Client: The surface my nanobody covers, on a reductase from Lactobacillaceae, takes in several strands, one end of a helix and the neighbouring loops.

The target is: MLYKYKKDYEKIVMGFLSYLTDFKNIRNLKDEMKLYNQTDEYQIFLYRPEPDQDFVGIVGIQMTEQFVMLRYISLAPNYRDQQNEFNLLADLAHAFPNDEVLATPEYARLLSDFTRQNHG

The starting nanobody is: QVQLVESGGGLVQAGDSLTLSCAASGRTFGVYDMGWFRQHPGKEREFVASINRYGDSTYYADSVKGRFTISRDDVKNMVYLQMNSLKPEDTAVYYCAAESGVIGEMKPEEVDYWGQGTQVTVSS

Modelled complex:
Amino acid sequence: MLYKYKKDYEKIVMGFLSYLTDFKNIRNLKDEMKLYNQTDEYQIFLYRPEPDQDFVGIVGIQMTEQFVMLRYISLAPNYRDQQNEFNLLADLAHAFPNDEVLATPEYARLLSDFTRQNHG
Amino acid sequence: QVQLVESGGGLVQAGDSLTLSCAASGRTFGVYDMGWFRQHPGKEREFVASINRYGDSTYYADSVKGRFTISRDDVKNMVYLQMNSLKPEDTAVYYCAAESGVIGEMKPEEVDYWGQGTQVTVSS
Repeated sequence: MLYKYKKDYEKIVMGFLSYLTDFKNIRNLKDEMKLYNQTDEYQIFLYRPEPDQDFVGIVGIQMTEQFVMLRYISLAPNYRDQQNEFNLLADLAHAFPNDEVLATPEYARLLSDFTRQNHG
Repeated sequence: QVQLVESGGGLVQAGDSLTLSCAASGRTFGVYDMGWFRQHPGKEREFVASINRYGDSTYYADSVKGRFTISRDDVKNMVYLQMNSLKPEDTAVYYCAAESGVIGEMKPEEVDYWGQGTQVTVSS
């Protein structure tokens, strides 16, 4: 299940962002948090498999007029597998039923594999 | 950001049916649980019904169970409240509500977005 970022979740989101190489640098991390606090173009969601569990990850997106761009996924170490990634992507697709979801080159294969399984 | 606009309120007689609609704007509608509250004159808002973001779990206040049905259409960004067998006690301003992250009955202090309300008046 995806949960839209709120200020109350700031520390949790920063923790998951810090797993990503670019956000191990504290200046980059703080700049990214400013982005999510100031604009609707860039959005971040927290992820947990069930409502009564702790959050186990995040997904960052960029919204354009024509599509939703998947920017990154960060999952807790014990949840870093394709099935958890696919479950998160399924929730993302549900959150944006009228938008095409595209990915940056880094996530293009994951998204392609998800799309093929979902149709096939 | 989600903006909520209710419609379909009006004056009806006891025993009548009425459908309220809530139009939601915003592209993240699919991450919100949705609900209806009502406010009687001089009273605090009270919970009426809720539906989770997947549409597969619904909750109702005891006073409306069996008479009211909540539904949602995430492609159209719509929430509906079908109200059957209306009673004078159902007279209130009805509010659409959006909230992320609760199980069960939606609580007013946890609501992220409220609509402006639509008046329902049930005459005897």

Consultant: Numbering runs sequentially along each chain, without an antibody scheme. The binder's CDR1 lies against target F45, M63, A95 and F96, its CDR2 meets M1, L2, D91 and H94, and its CDR3 reaches K6 and P51. However believable, all structures and binding outcomes here are computed, not measured.

Client: Start with T28S and S100Q. Binder T28 rests on target F96, while S100 grazes target Y3 and K6. Judge this design: does predicted binding drop?

Consultant: No, it climbs sharply, making this the baseline. S28 keeps target F96, and Q100 lies against target Y3 and K4, hydrogen bonding to the K4 backbone. Binder R27, G30 and D74 gain contacts with target F96, A95 and P97, respectively. Glutamine's reach may help, but either change could be responsible.

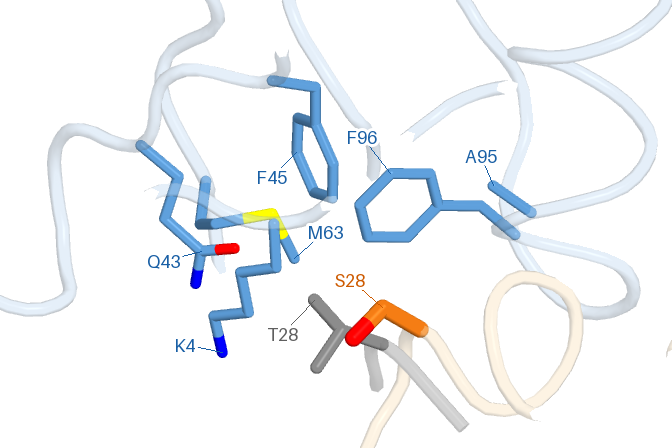
T28S near target F45 and F96, with the old side chain gray, the new one orange and target residues blue. These views use one predicted model apiece and draw its polar contacts as dashes; only those that persist from model to model count as bonds in the text.

Client: Binder Y54 touches target M1 and H94 and hydrogen bonds to D91; binder D112 forms a salt bridge with target K6. How does Y54N with D112E stack up against the baseline?

Consultant: Far behind it in predicted binding. E112 keeps the salt bridge, but N54 only brushes target H94. Asparagine probably lacks the length and broad face to replace tyrosine.

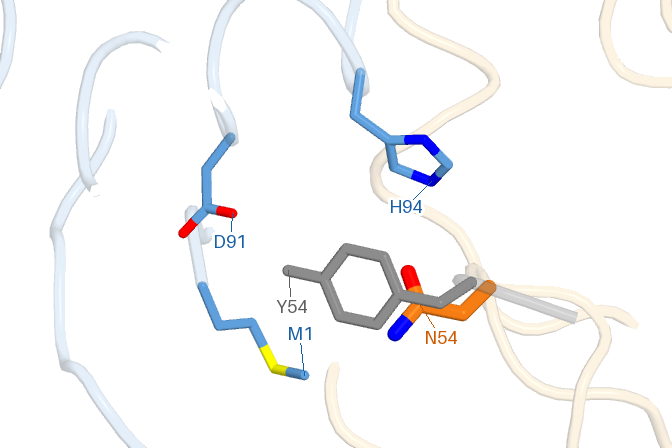
Y54N beside target M1, D91 and H94.

Client: Binder R53 leans on target M1, bonds to the L2 backbone and uses its own backbone to bond to H94. Q100 holds target Y3 and K4. Does R53Q with Q100S improve binding, or is it a liability?

Consultant: It's a predicted liability. Q53 keeps arginine's contacts, and S100 bonds to target K4 and K6, but the packing from position 100 disappears, as do binder contacts from R27 to target F96 and D74 to target P97. Hydrogen bonds alone may not replace that buried surface.

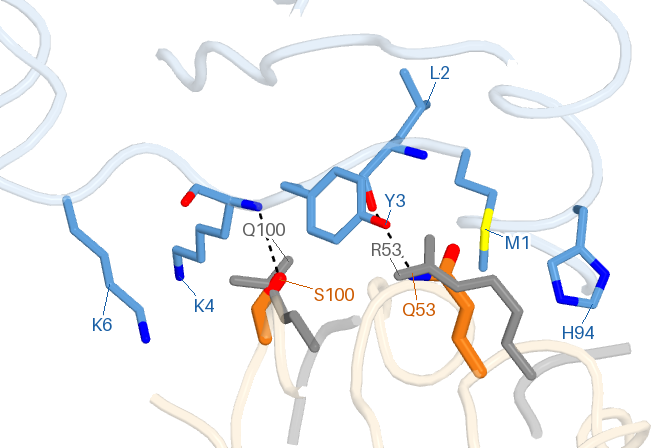
R53Q and Q100S with target M1, L2, Y3, K4, K6 and H94.

Client: Y54 spans target M1, D91 and H94, and binder G101 skims target Y3. After Y54R and G101L, does binding go down?

Consultant: Yes, predicted binding goes down steeply. R54 keeps target M1 but trades D91 and H94 for the P49 backbone and a salt bridge with E50. L101 meets target Y3, while the contacts with target P51 and P97 lapse. The new partners seem poor compensation, though leucine could also disturb CDR3.

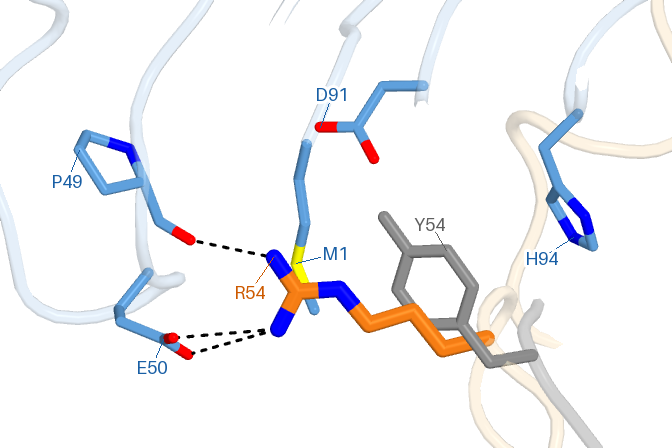
Y54R among target M1, P49, E50, D91 and H94.

Client: Binder S28 sits on target F96, and D112 pairs with target K6. Judge S28A with D112N: does binding drop?

Consultant: Yes, it drops in the prediction. A28 still touches target F96, but N112 has no lasting partner. Removing the negative charge opposite the lysine is the likelier cause.

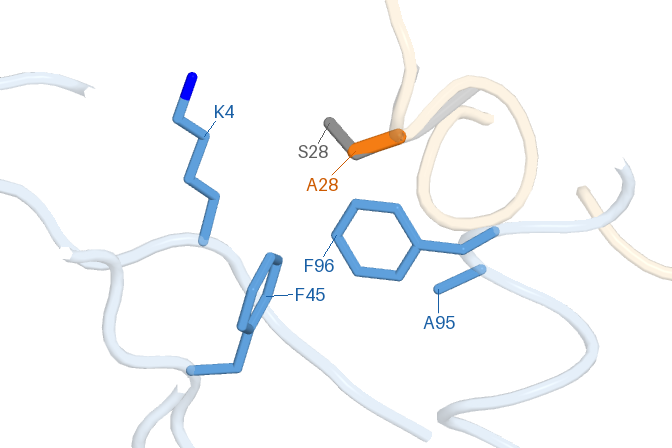
S28A near target K4, F45, A95 and F96.

Client: Binder V31 nestles against target F45 and A95, and Y54 against target M1, D91 and H94. How does V31I with Y54Q compare with the baseline?

Consultant: It's modelled far behind. I31 keeps valine's partners, whereas Q54 hardly reaches target H94 and loses the others. As with asparagine, I suspect the missing tyrosine.

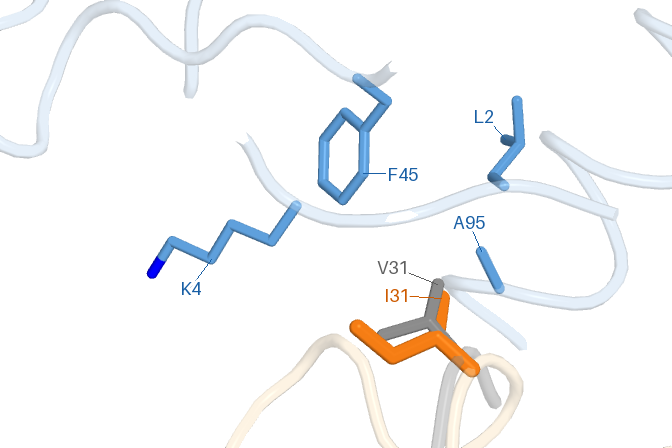
V31I beside target L2, K4, F45 and A95.

Client: Now pair V31I with D112E, where valine touches target F45 and A95 and aspartate bridges to target K6. Does that improve binding, or is it a liability?

Consultant: It improves predicted binding, and both changes join T28S and S100Q in the baseline. I31 and E112 keep the same partners, while Q100 stops packing against target K4, so the contacts don't explain the gain. Isoleucine may fill the hydrophobic patch better, or glutamate may reach the lysine more comfortably. The result also points to Y54 in the earlier designs containing these changes.

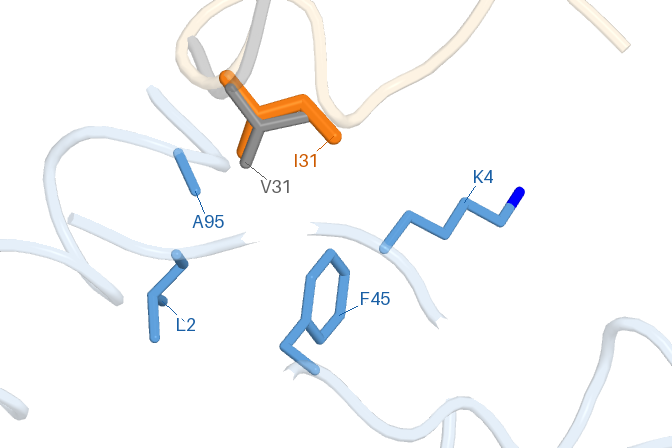
V31I facing target F45 and A95, with L2 and K4 also drawn.

Client: Binder S28 contacts target F96, and F29 just grazes target A95. After S28V and F29L, is binding going down?

Consultant: Yes, it's expected to go down. Yet V28 adds target F45 and M63, L29 still grazes target A95, and Q100 regains its packing on target K4. The extra contacts leave the loss unexplained; perhaps CDR1 holds its shape less well.

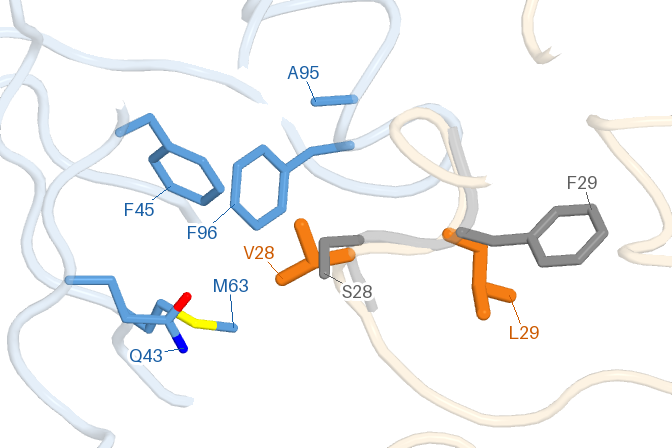
S28V and F29L near target F45, M63, A95 and F96.

Client: Take F29Y with R53K. F29 scarcely meets target A95, while R53 engages target M1, L2 and H94. Your judgment: does binding drop?

Consultant: Yes, computed binding drops heavily. K53 keeps both hydrogen bonds but no longer lies against target M1, and Y29 stays marginal. Arginine's flat tip may suit methionine better, or the added hydroxyl at 29 may unsettle CDR1.

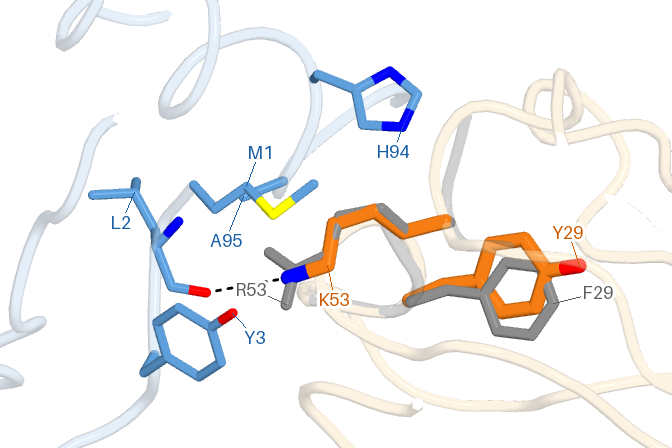
R53K and F29Y with target M1, L2, H94 and A95.

Client: With S28 on target F96 and R53 on target M1, L2 and H94, how does S28T plus R53Q stack up against the baseline?

Consultant: Far behind, as predicted binding goes. T28 adds target F45, but Q53 loses the bond to target L2. Binder G30 switches its backbone bond from target A95 to H94, and D74 leaves target P97, despite new contacts with target K4 and D52. Both designs containing R53Q fall back, suggesting arginine matters, although neither isolates it.

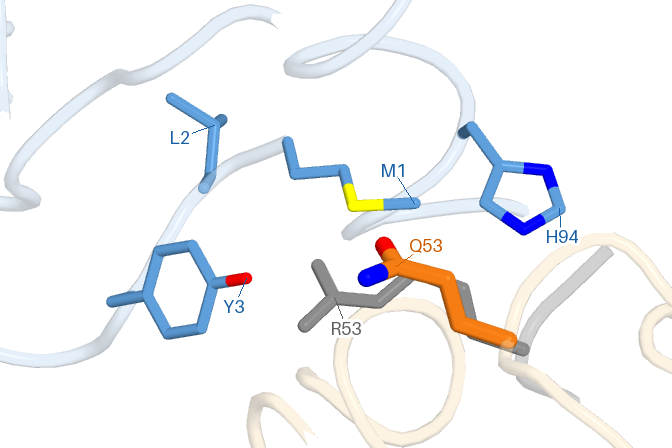
R53Q beside target M1, L2, Y3 and H94.

Client: Binder R27 lies on target M63, bonds to the T64 backbone and pairs with D99. Q100 touches target Y3 and bonds to the K4 backbone. Is R27K with Q100P an improvement or a liability?

Consultant: A serious predicted liability. The binder's placement is too uncertain to read contacts from. Lysine offers less reach than arginine, and proline restricts the backbone and lacks glutamine's amide, so either could contribute.

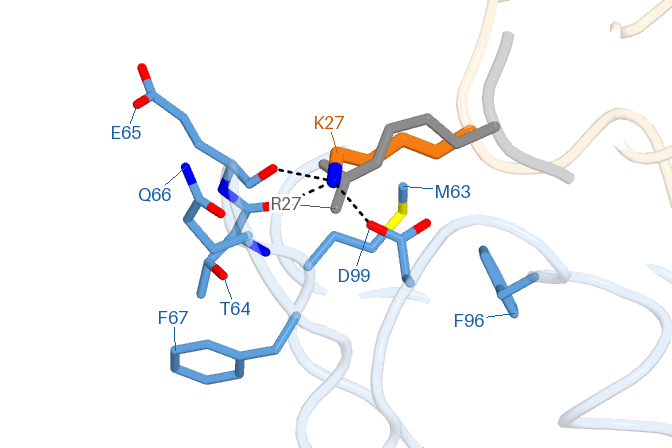
R27K near target M63, T64, F96 and D99.

Client: R27 holds target M63, T64 and D99, and G101 lightly brushes target Y3. After R27S and G101D, does binding go down?

Consultant: Yes, modelled binding goes down. S27 gives up those partners for a hydrogen bond to target Q43. D101 forms a salt bridge with target R48 and touches P51. That, with added packing on target F45 and K4, may partly offset losing arginine.

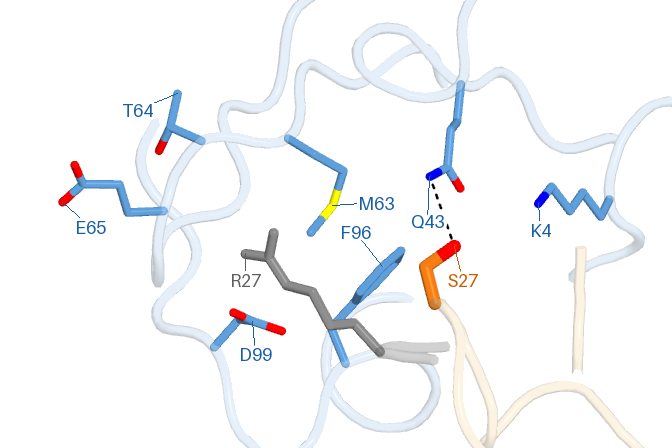
R27S among target Q43, M63, T64 and D99.

Client: Suppose R27S comes with G30R. R27 has those same partners, and binder G30 bonds backbone to backbone with target A95. Judge that pair: does binding drop?

Consultant: Yes, the predicted drop is large. S27 again bonds to target Q43, and R30 meets target P97 without the A95 bond. Binder S28 loses target F96, R53 loses target H94, and Y54 loses target M1. A bulky residue replacing glycine plausibly shifts both loops.

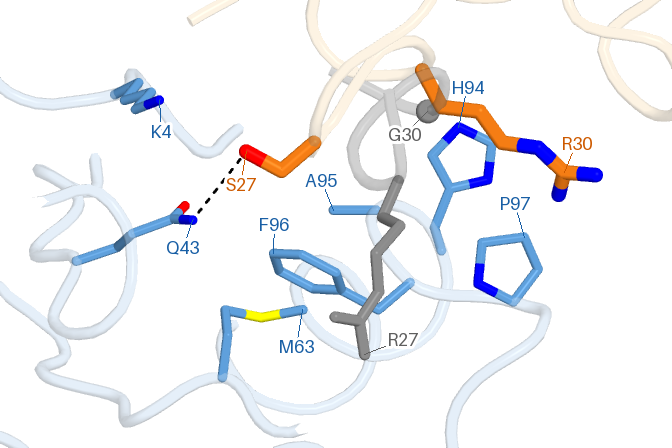
R27S and G30R with target Q43, M63, A95, F96 and P97.

Client: Y54 contacts target M1, D91 and H94, and binder I103 rests on target P51. Where does Y54I with I103W stand against the baseline?

Consultant: Far behind it in the prediction. W103 covers target P51 and D52, but I54 retains only a faint touch on target H94. Hydrophobicity alone seems insufficient at 54, though tryptophan's own effect is unknown.

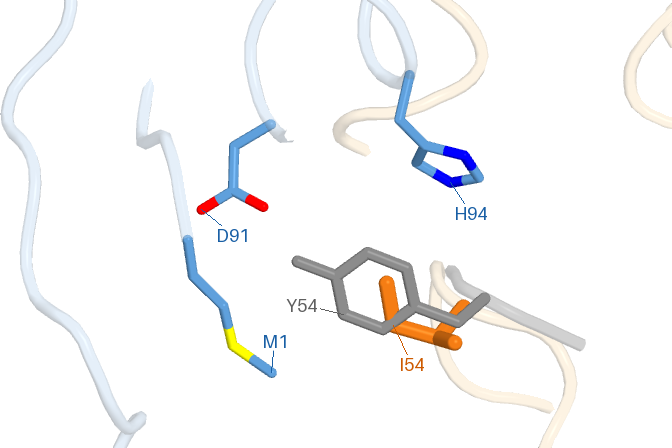
Y54I near target M1, D91 and H94.

Client: F29 skims target A95, and I31 sits against target F45 and A95. Does F29E with I31V improve binding, or is it a liability?

Consultant: It's a major liability for predicted binding. Both positions keep their contacts, although D74 leaves target P97 and Q100 regains packing on target K4. Phenylalanine may support CDR1 from within, a role a charged residue would fill poorly. Returning to valine could cost something too.

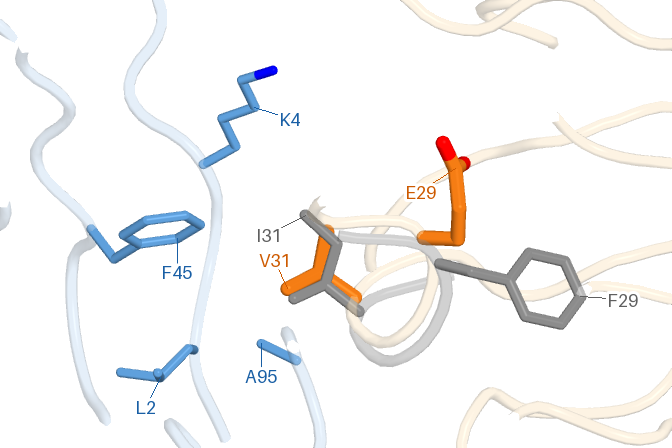
I31V and F29E beside target L2, K4, F45 and A95.

Client: Y54 lies on target M1 and H94 and bonds to D91, while G101 hardly touches target Y3. After Y54F and G101V, is binding going down?

Consultant: Yes, computed binding goes far down. F54 preserves the ring's packing but lacks the hydroxyl for target D91, and V101 settles against target Y3. That suggests the hydrogen bond matters, though valine may also strain a loop that glycine leaves flexible.

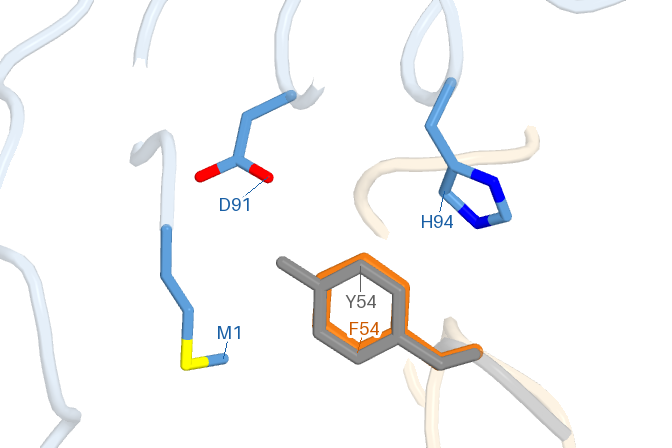
Y54F with target M1, D91 and H94.

Client: I31 meets target F45 and A95, and R53 meets target M1, L2 and H94. Judge I31M with R53H: does binding drop?

Consultant: Yes, it's predicted to drop sharply, with no dependable bound arrangement to explain why. Histidine may be too short to replace arginine, and flexible methionine may fit less snugly than isoleucine.

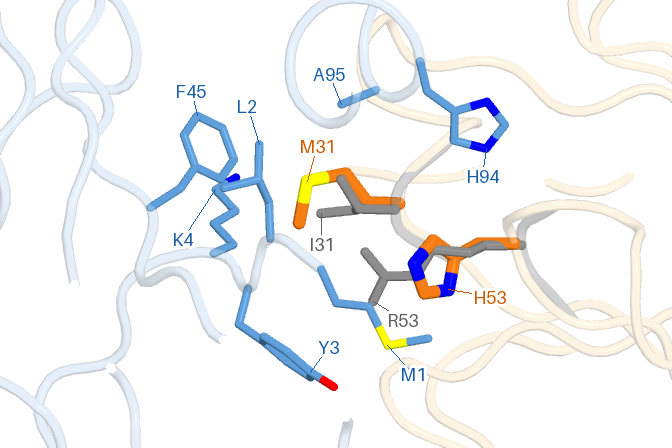
I31M and R53H among target M1, L2, F45, H94 and A95.

Client: Which design comes out best overall?

Consultant: The one carrying T28S, V31I, S100Q and D112E. Its predicted binding is far better than the starting nanobody's, and its interface is modelled with confidence.

Its sequence is: QVQLVESGGGLVQAGDSLTLSCAASGRSFGIYDMGWFRQHPGKEREFVASINRYGDSTYYADSVKGRFTISRDDVKNMVYLQMNSLKPEDTAVYYCAAEQGVIGEMKPEEVEYWGQGTQVTVSS

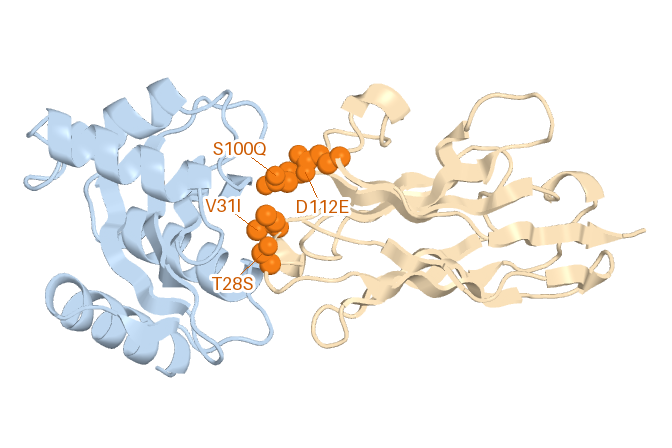
The final complex, with the target pale blue, the binder pale orange and side chains that differ from the start as orange spheres.

Client: So what does this target want from a binder?

Consultant: The changes come in pairs, so preferences at single positions are inferences. In the binder's CDR1, the predictions favor arginine at 27 to reach target M63, T64 and D99, a small serine at 28 beside target F96, glycine at 30 against the target A95 backbone, and a branched hydrophobic residue, isoleucine, at 31 on target F45 and A95.

In CDR2, they favor arginine at 53 along target M1 and L2, and tyrosine at 54, offering a ring to target M1 and H94 and a hydroxyl to D91. In CDR3, they favor glutamine at 100 along target Y3 and K4, and a negative charge at 112, glutamate in the best design, opposite target K6.

They argue against replacing binder R27, R53 or Y54, or neutralizing 112. Every design that alters binder F29 or G101 also falls behind, although both hardly contact the target. Above all, avoid adding bulk for new contacts at the expense of existing hydrogen bonds and salt bridges.